# Swapping side chains in a minibinder for a CBS domain protein

An arginine stands out at this site, carrying its positive charge on a β-strand just ahead of two leucines. It belongs to the target, a CBS domain-containing protein from Candidatus Desantisbacteria.

Target sequence: MGGVISVHLDDLVRIVAQTLNQNRIHAVSVVTKDGAVVGVISEIDVIGAIDEDIDTLKAEDIMCSSCIRTITPQSPLIEAAKMMREIKCHRLLIMGEDAKDDVAVGVLSASDIVAEMAKNN

The binder was a 91-residue, three-helix miniprotein that initially had no reliable predicted placement on the target.

Starting sequence: SLSLREIYDEIKELATEISVFARKAVEEGVDAEVKRAFNEFFMAFMEFLDFYEEHEDEDDSDLSEEDLEELETLVEDFAEAYEKVDKLRNQ

The predicted pose of the binder on its target:
């Protein structure tokens, strides 16, 4: 099994569920036609649609757009730390330019921030 | 065979090296194919890190057959994505 697995905004929730189950993964990114990551759908998000018509609902209807875990290289560490705490995530994807460019150049972890905080004069 | 921690250490080292390359390449401008290769690589790295965090406190012998299959998939996806970006780095 190769490649990164994602779904498109317009994919039906049934397709999202099949993607998670068939690939044995617990979350999937939602992308635009240009490849921009615009949200994340987890198994919990899919379960939340159990009483909905998953042959009508689309990925964009259940995705968490605020769970997009990105910053830029110019982002202050304080902003990154606040985002990790607010979203309750331990890692952020570093994008090389503004959000429109959608090119990843790294990952910033909470451990990276702690290591930076441990540096003193 | 490598432990989960040893796999993590190697993957993190490779990702650090690619991050340095990616930041320089993006400053010079990259086409859509190169953008896709970087995005695939760092997404594969993120997915592995999510797996690692879920299991880092567990004994390797406590990983289920399903966990081992997921780990194998994650490592294979990472390796494939790494080969693409490493090829770009060595041009």
């Amino acid at each position: 099994m190769g490649g990164v697995i994602s779904v498109h905004l317009d994919d039906l929730v049934r397709i999202v569920a099949q993607t998670l189950n068939q690939n044995r993964i617990h979350a999937v990114s939602v992308v635009t036609k240009d490849g921009a990551v615009v949200g994340v759908i987890s198994e919990i998000d899919v379960i939340g649609a159990i009483d909905e018509d998953i042959d009508t609902l689309k990925a964009e209807d259940i995705m968490c757009s605020s769970c997009i875990r990105t910053i830029t290289p110019q982002s202050p560490l304080i902003e990154a730390a606040k985002m990790m705490r607010e979203i309750k995530c331990h890692r952020l994807l570093i994008m090389g330019e503004d959000a429109k460019d959608d090119v990843a150049v790294g990952v910033l972890s909470a451990s990276d921030i702690v290591a930076e905080m441990a540096k003193n004069n | 065979s490598l432990s989960l921690r040893e796999i993590y250490d190697e993957i993190k080292e490779l990702a650090t090296e690619i991050s340095v390359f990616a930041r320089k390449a993006v400053e010079e401008g990259v086409d859509a194919e190169v953008k896709r290769a970087f995005n695939e690589f760092f997404m594969a790295f993120m997915e592995f890190l999510d797996f690692y965090e879920e299991h880092e406190d567990e004994d390797d012998s406590d990983l289920s057959e399903e966990d081992l299959e997921e780990l194998e998939t994650l490592v294979e996806d990472f390796a494939e994505a790494y080969e693409k970006v490493d090829k770009l780095r060595n041009q």

Every structure and binding outcome here was computed, and nothing was measured. A script chose the swaps, always in the binder, and applied them to the best design so far, the incumbent.

## F45P, M46R, E47R and D77S

The first design changed binder Phe45, Met46 and Glu47 in helix 2 and Asp77 in helix 3, none with assignable contacts. Given these swaps, the model expected diminished binding, and the start remained the incumbent. There was still no trustworthy pose to explain why, although proline generally disrupts a helix.

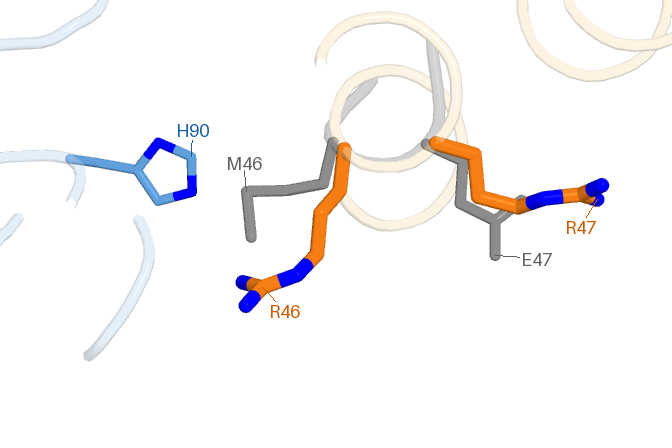
M46R and E47R are overlaid near target His90, with old side chains gray, new ones orange and target residues blue. Each close-up shows one of several predicted models, with close polar atoms joined by dashes; a bond that most other predictions lack is treated as absent in the text.

## E40K, F42H, M46R and E76D

These swaps replaced Glu40, Phe42 and Met46 in the binder's helix 2 and Glu76 in helix 3, again without known partners. For predicted binding, the set was detrimental. Placement stayed uncertain, but exchanging two hydrophobic side chains for polar ones may have removed useful packing surface.

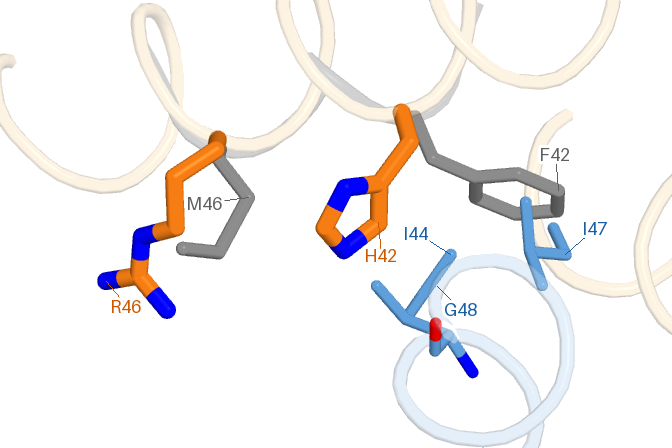
F42H and M46R are overlaid beside target Ile44, Ile47 and Gly48.

## M46Q, E53L and E80R

On the same unplaced binder, Met46 and Glu53 in helix 2 changed along with Glu80 in helix 3. The change seemed to hurt modelled binding. No dependable pose emerged, so contacts offered no explanation.

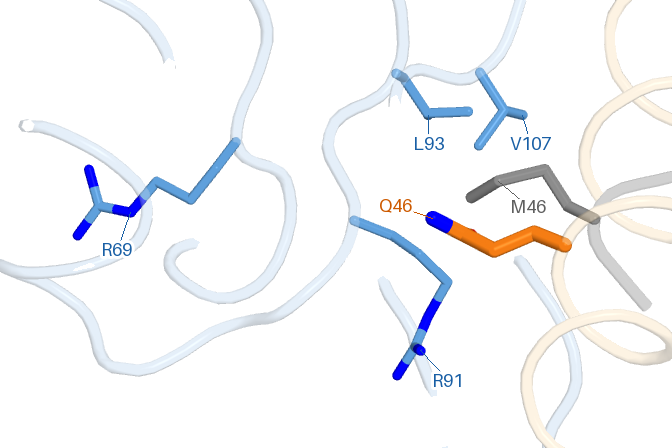
M46Q is shown with target Arg69, Arg91, Leu93 and Val107.

## F45M, L49Y and E69Y

Binder Phe45 and Leu49 in helix 2 and Glu69 in helix 3 likewise had no defined partners. For this variant, predicted binding persisted about unchanged. Its placement was also unresolved, and the start was kept.

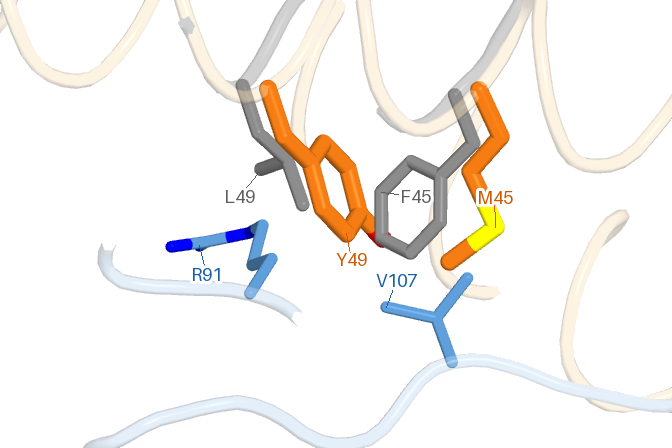
L49Y and F45M appear beside target Arg91 and Val107.

## M46W, D50R, E69Q and K84N

This design altered Met46 and Asp50 in helix 2 and Glu69 and Lys84 in helix 3 of the unplaced binder. Following these swaps, the complex showed greatly improved predicted binding, and the design became the incumbent.

A defined pose appeared, with binder Trp46 resting against target Ile68, Arg91, Leu92, Leu93 and Val107. Binder Arg50 lay against target Arg91, binder Gln69 hydrogen-bonded to target Arg24, and binder Asn84 had no stable partner. The broad indole plausibly covered this largely hydrophobic patch better than methionine, arginine or glutamine could, though no design isolated its effect.

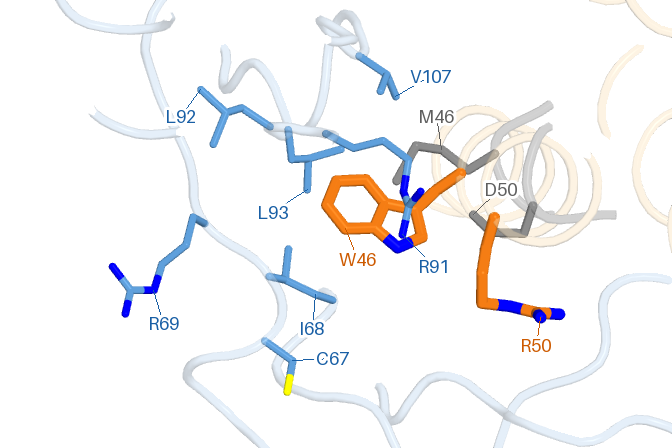
M46W and D50R are shown with target Ile68, Arg91, Leu92, Leu93 and Val107.

## R50L, Q69E and E70Q

Binder Arg50 had touched target Arg91, while Gln69 and Glu70 on helix 3 had met target Arg24 and His26, respectively. Given these swaps, the model expected weaker binding.

Binder Glu69 formed a salt bridge with target Arg24, but binder Leu50 only grazed target Arg91 and binder Gln70 lost steady contact. Packing by binder Met43 and Thr73 also dwindled. Together, these losses apparently outweighed the new charge pair.

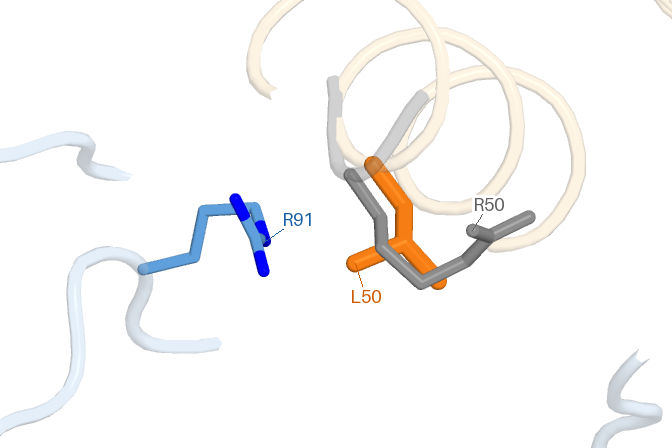
R50L appears beside target Arg91.

## K12F, R23L, F42Y and E80R

In the binder's helix 1, Lys12 had formed a salt bridge with target Asp112 and Arg23 had touched target Val105. Binder Phe42 had lain along target Ala104 to Val107, and binder Glu80 had hydrogen-bonded to the backbone of target Gly3. For computed binding, the combination was strongly detrimental.

The binder could no longer be placed reliably. Losing the salt bridge or pushing a tyrosine hydroxyl against a nonpolar strand could each have contributed.

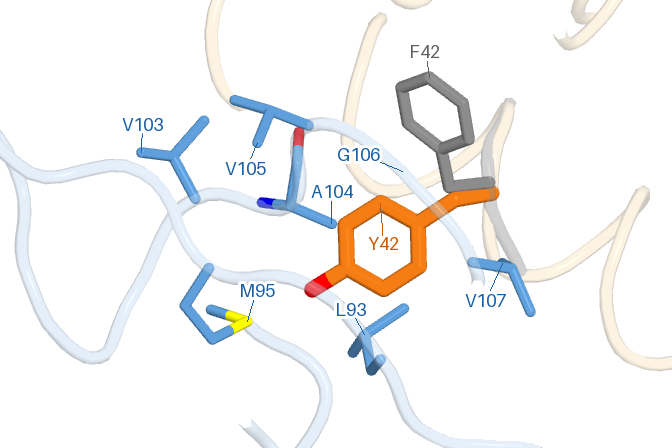
F42Y is overlaid near target Leu93, Met95 and Val103 to Val107.

## K35R, R36H and E53P

Along the binder's helix 2, Lys35 had touched target Val103, Arg36 had bonded to the backbone of target Lys33, and Glu53 had paired with target Arg91. These changes seemed to hurt predicted binding badly.

No credible pose remained. Proline removed a complementary charge and may have distorted the helix, though the other swaps could have shared the blame.

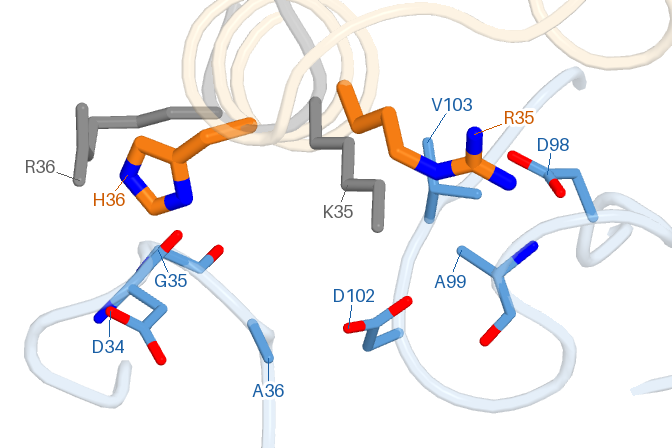
K35R and R36H are overlaid near target Asp34, Gly35, Asp98, Asp102 and Val103.

## N84W

Binder Asn84, late in helix 3, had made no lasting target contact. For the N84W variant, predicted binding deteriorated sharply.

The tryptophan found no stable partner either, but the pose shifted. Binder Arg36 lost its hydrogen bond to the backbone of target Lys33, and binder Asn39 lost those to target Gly35 and Asp102. A position outside the interface apparently could disturb it, though the contacts did not reveal how.

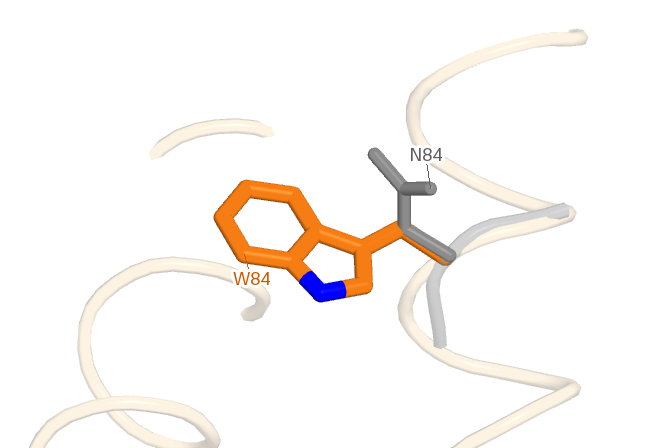
N84W is shown in an overlay, with no target residue close enough to draw.

## L49F

Binder Leu49, in helix 2, had nestled against target Arg91 and Val107. Following L49F, the modelled complex showed severely impaired binding.

This swap alone cost the design its defined pose. Both side chains are hydrophobic, so shape was the likely problem: a rigid ring may not have fitted where leucine did.

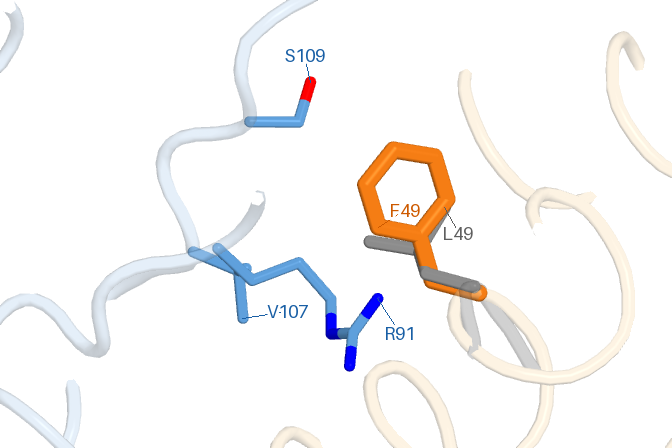
L49F is overlaid beside target Arg91, Val107 and Ser109.

## S19F, R23F, K35R and E70N

Binder Ser19, in helix 1, had hydrogen-bonded to the backbone of target Val105, a residue binder Arg23 also touched. Binder Lys35 and Glu70 had contacted target Val103 and His26, respectively. Given these swaps, the model expected greatly diminished binding.

The placement became unreliable. Phenylalanine cannot replace serine's side-chain hydrogen bond, and two new rings may have crowded the target strand.

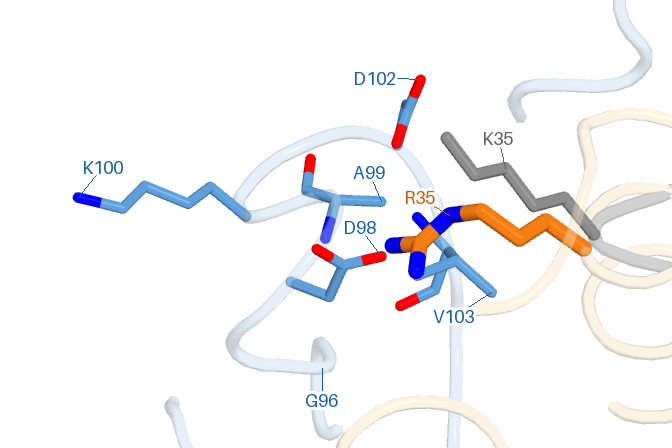
K35R is overlaid near target Gly96, Asp98, Asp102 and Val103.

## V30R, E53F and E80I

Binder Val30 sat in a loop without a regular partner, whereas binder Glu53 and Glu80 had engaged target Arg91 and Gly3. For predicted binding, these swaps were highly detrimental.

No firm pose survived, perhaps because the hydrophobic replacements could supply neither the salt bridge nor the backbone hydrogen bond of those glutamates.

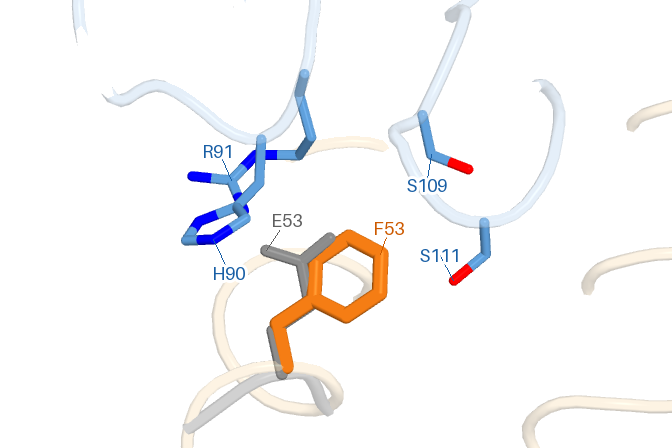
E53F is overlaid beside target His90, Arg91, Ser109 and Ser111.

## R36P, L49I and E80R

Binder Arg36 and Glu80 had bonded to the target backbone at Lys33 and Gly3, and binder Leu49 had touched target Arg91 and Val107. The change seemed to hurt computed binding greatly.

The binder shifted, and none of the new residues held a steady contact. Its Asn39, Met43 and Thr73 lost interactions too. Proline and β-branched isoleucine may both have strained helix 2.

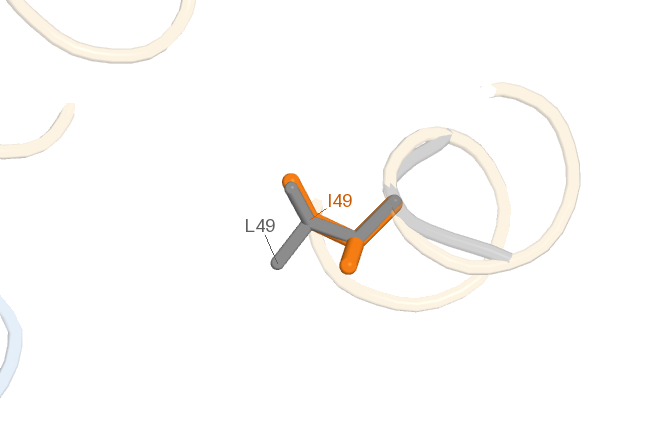
L49I is shown in an overlay, with no target residue within drawing distance.

## E47F

Binder Glu47, in helix 2, had only brushed target Ala27 and Val40. For the E47F variant, predicted binding improved greatly, making it the incumbent.

Binder Phe47 settled against target Ala27, Val28, Ser29 and Val40. Binder Met43 also reached target Ser29, while binder Asp77 gained contact with target Val4 and a hydrogen bond to the backbone of target Ile5. The ring probably filled a mostly nonpolar patch that had suited a carboxylate poorly.

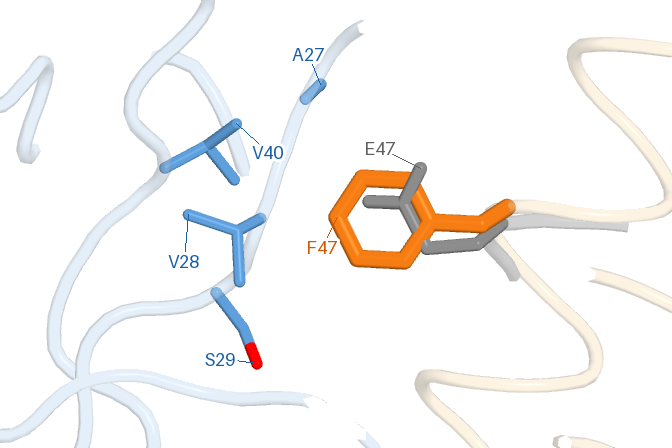
E47F is shown with target Ala27, Val28, Ser29 and Val40.

## S19I, V26Y, E66H and A81Y

In the binder's helix 1, Ser19 had bonded to the backbone of target Val105, and Val26 had rested on target Val103 and Val105. Binder Glu66 and Ala81, in helix 3, had skimmed target His26 and Val4. Following these swaps, the complex showed much poorer predicted binding.

The pose became indeterminate. As with S19F, a larger residue had replaced the serine, again suggesting crowding without isolating it.

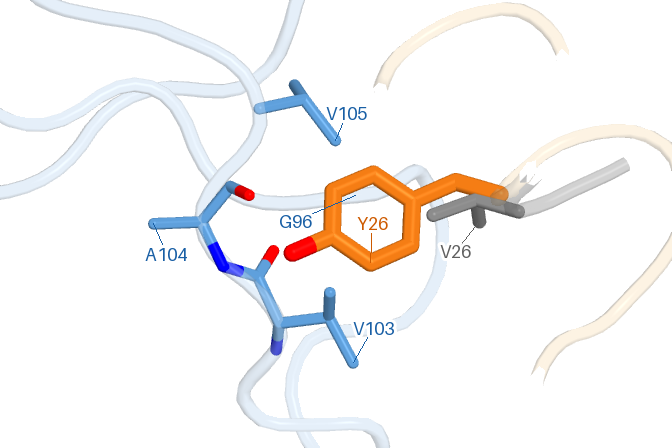
V26Y is overlaid near target Gly96, Val103, Ala104 and Val105.

## F47Y, E70A and E80D

Binder Phe47 had covered target Ala27 to Ser29 and Val40, binder Glu70 had touched target His26, and binder Glu80 had bonded to target Gly3. Given these swaps, the model expected far weaker binding.

Binder Tyr47 hydrogen-bonded to the backbone of target Ser29 but left target Val40. Binder Ala70 lost contact, and binder Asp80 merely grazed target Met1 and Gly2. The shorter side chains probably lacked reach, so the hydroxyl could not be blamed alone.

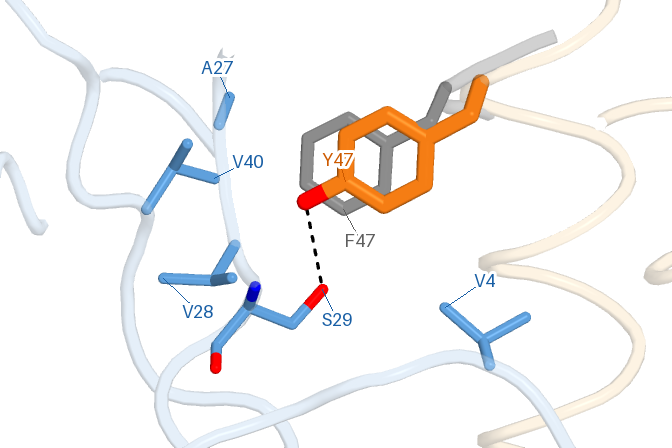
F47Y appears with target Val4, Ala27, Val28, Ser29 and Val40.

## A32Q

Binder Ala32, early in helix 2, had made glancing contact with target Asp34. For modelled binding, A32Q was severely detrimental.

The binder lost its reliable placement. Glutamine may have been too large here, but so light a contact did not explain the size of the effect.

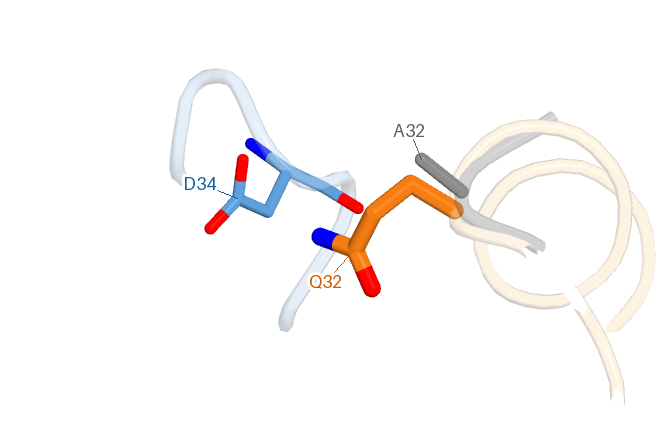
A32Q is overlaid beside target Asp34.

## R23I, E40Q and R50E

Binder Arg23 had touched target Val105, and binder Glu40 had touched target Val4. Binder Arg50 had held its positive charge close to target Arg91. The change seemed to help predicted binding, and this design became the incumbent.

Binder Glu50 formed a salt bridge with target Arg91, binder Ile23 met target Pro73 as well as Val105, and binder Gln40 stayed on target Val4. Binder Lys35 also gained a salt bridge with target Asp98. Turning repulsion into attraction was a likely contributor, although the added packing could also have mattered.

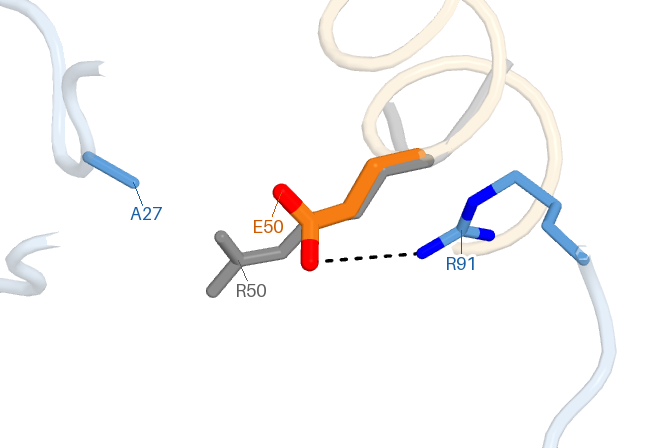
R50E is shown with target Ala27 and Arg91.

## E50T, E53Y, E66P and E80K

Binder Glu50 and Glu53 had both paired with target Arg91. Binder Glu66 had brushed target His26, and binder Glu80 had lain along target Gly2 to Val4. For this variant, predicted binding deteriorated steeply.

Binder Tyr53 hydrogen-bonded to target Ser109 and Ser111, but both salt bridges to target Arg91 vanished. Binder Lys80 touched target Gly3 without the former hydrogen bond. The new bonds apparently could not repay those losses.

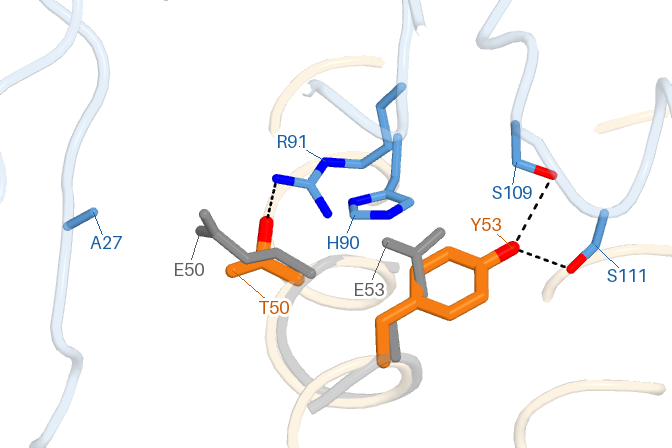
E53Y and E50T appear with target Ala27, His90, Arg91, Ser109 and Ser111.

## The resulting design and what this target wants

The best design carried R23I, E40Q, M46W, E47F, D50E, E69Q and K84N relative to the start, and its predicted binding was far better.

Final sequence: SLSLREIYDEIKELATEISVFAIKAVEEGVDAEVKRAFNQFFMAFWFFLEFYEEHEDEDDSDLSEEDLQELETLVEDFAEAYENVDKLRNQ

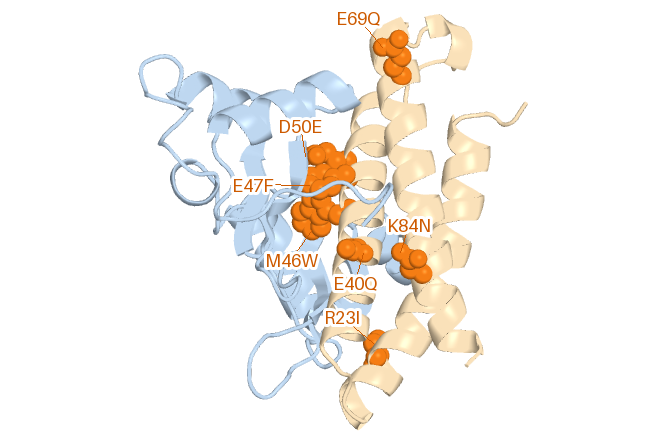
The whole complex shows the target in pale blue and the binder in pale orange, with side chains that differ from the start as orange spheres.

The predictions favored a hydrophobic face on the binder's helix 2. Its Trp46 covered the patch around target Leu93, its Phe47 reached target Ala27 and Val40, and its Phe42, Met43, Phe45 and Leu49 filled out the surface. Single swaps gave the clearest support to phenylalanine over glutamate at 47 and leucine over phenylalanine at 49.

Around that face, they favored complementary charges: binder Glu50 and Glu53 for target Arg91, and binder Lys12 and Lys35 for target Asp112 and Asp98. Binder Ser19, Asn39, Thr73, Asp77 and Glu80 hydrogen-bonded to the target backbone, while binder Ile23 and Val26 covered target Val105. These preferences rested on contacts and combined swaps, so they were less certain.

The predictions argued against extra bulk at binder positions 32, 49 and 84, at least as glutamine, phenylalanine and tryptophan, respectively. They also disfavored designs that put proline in a helix, enlarged binder Ser19, or gave up binder Glu53 or Glu80.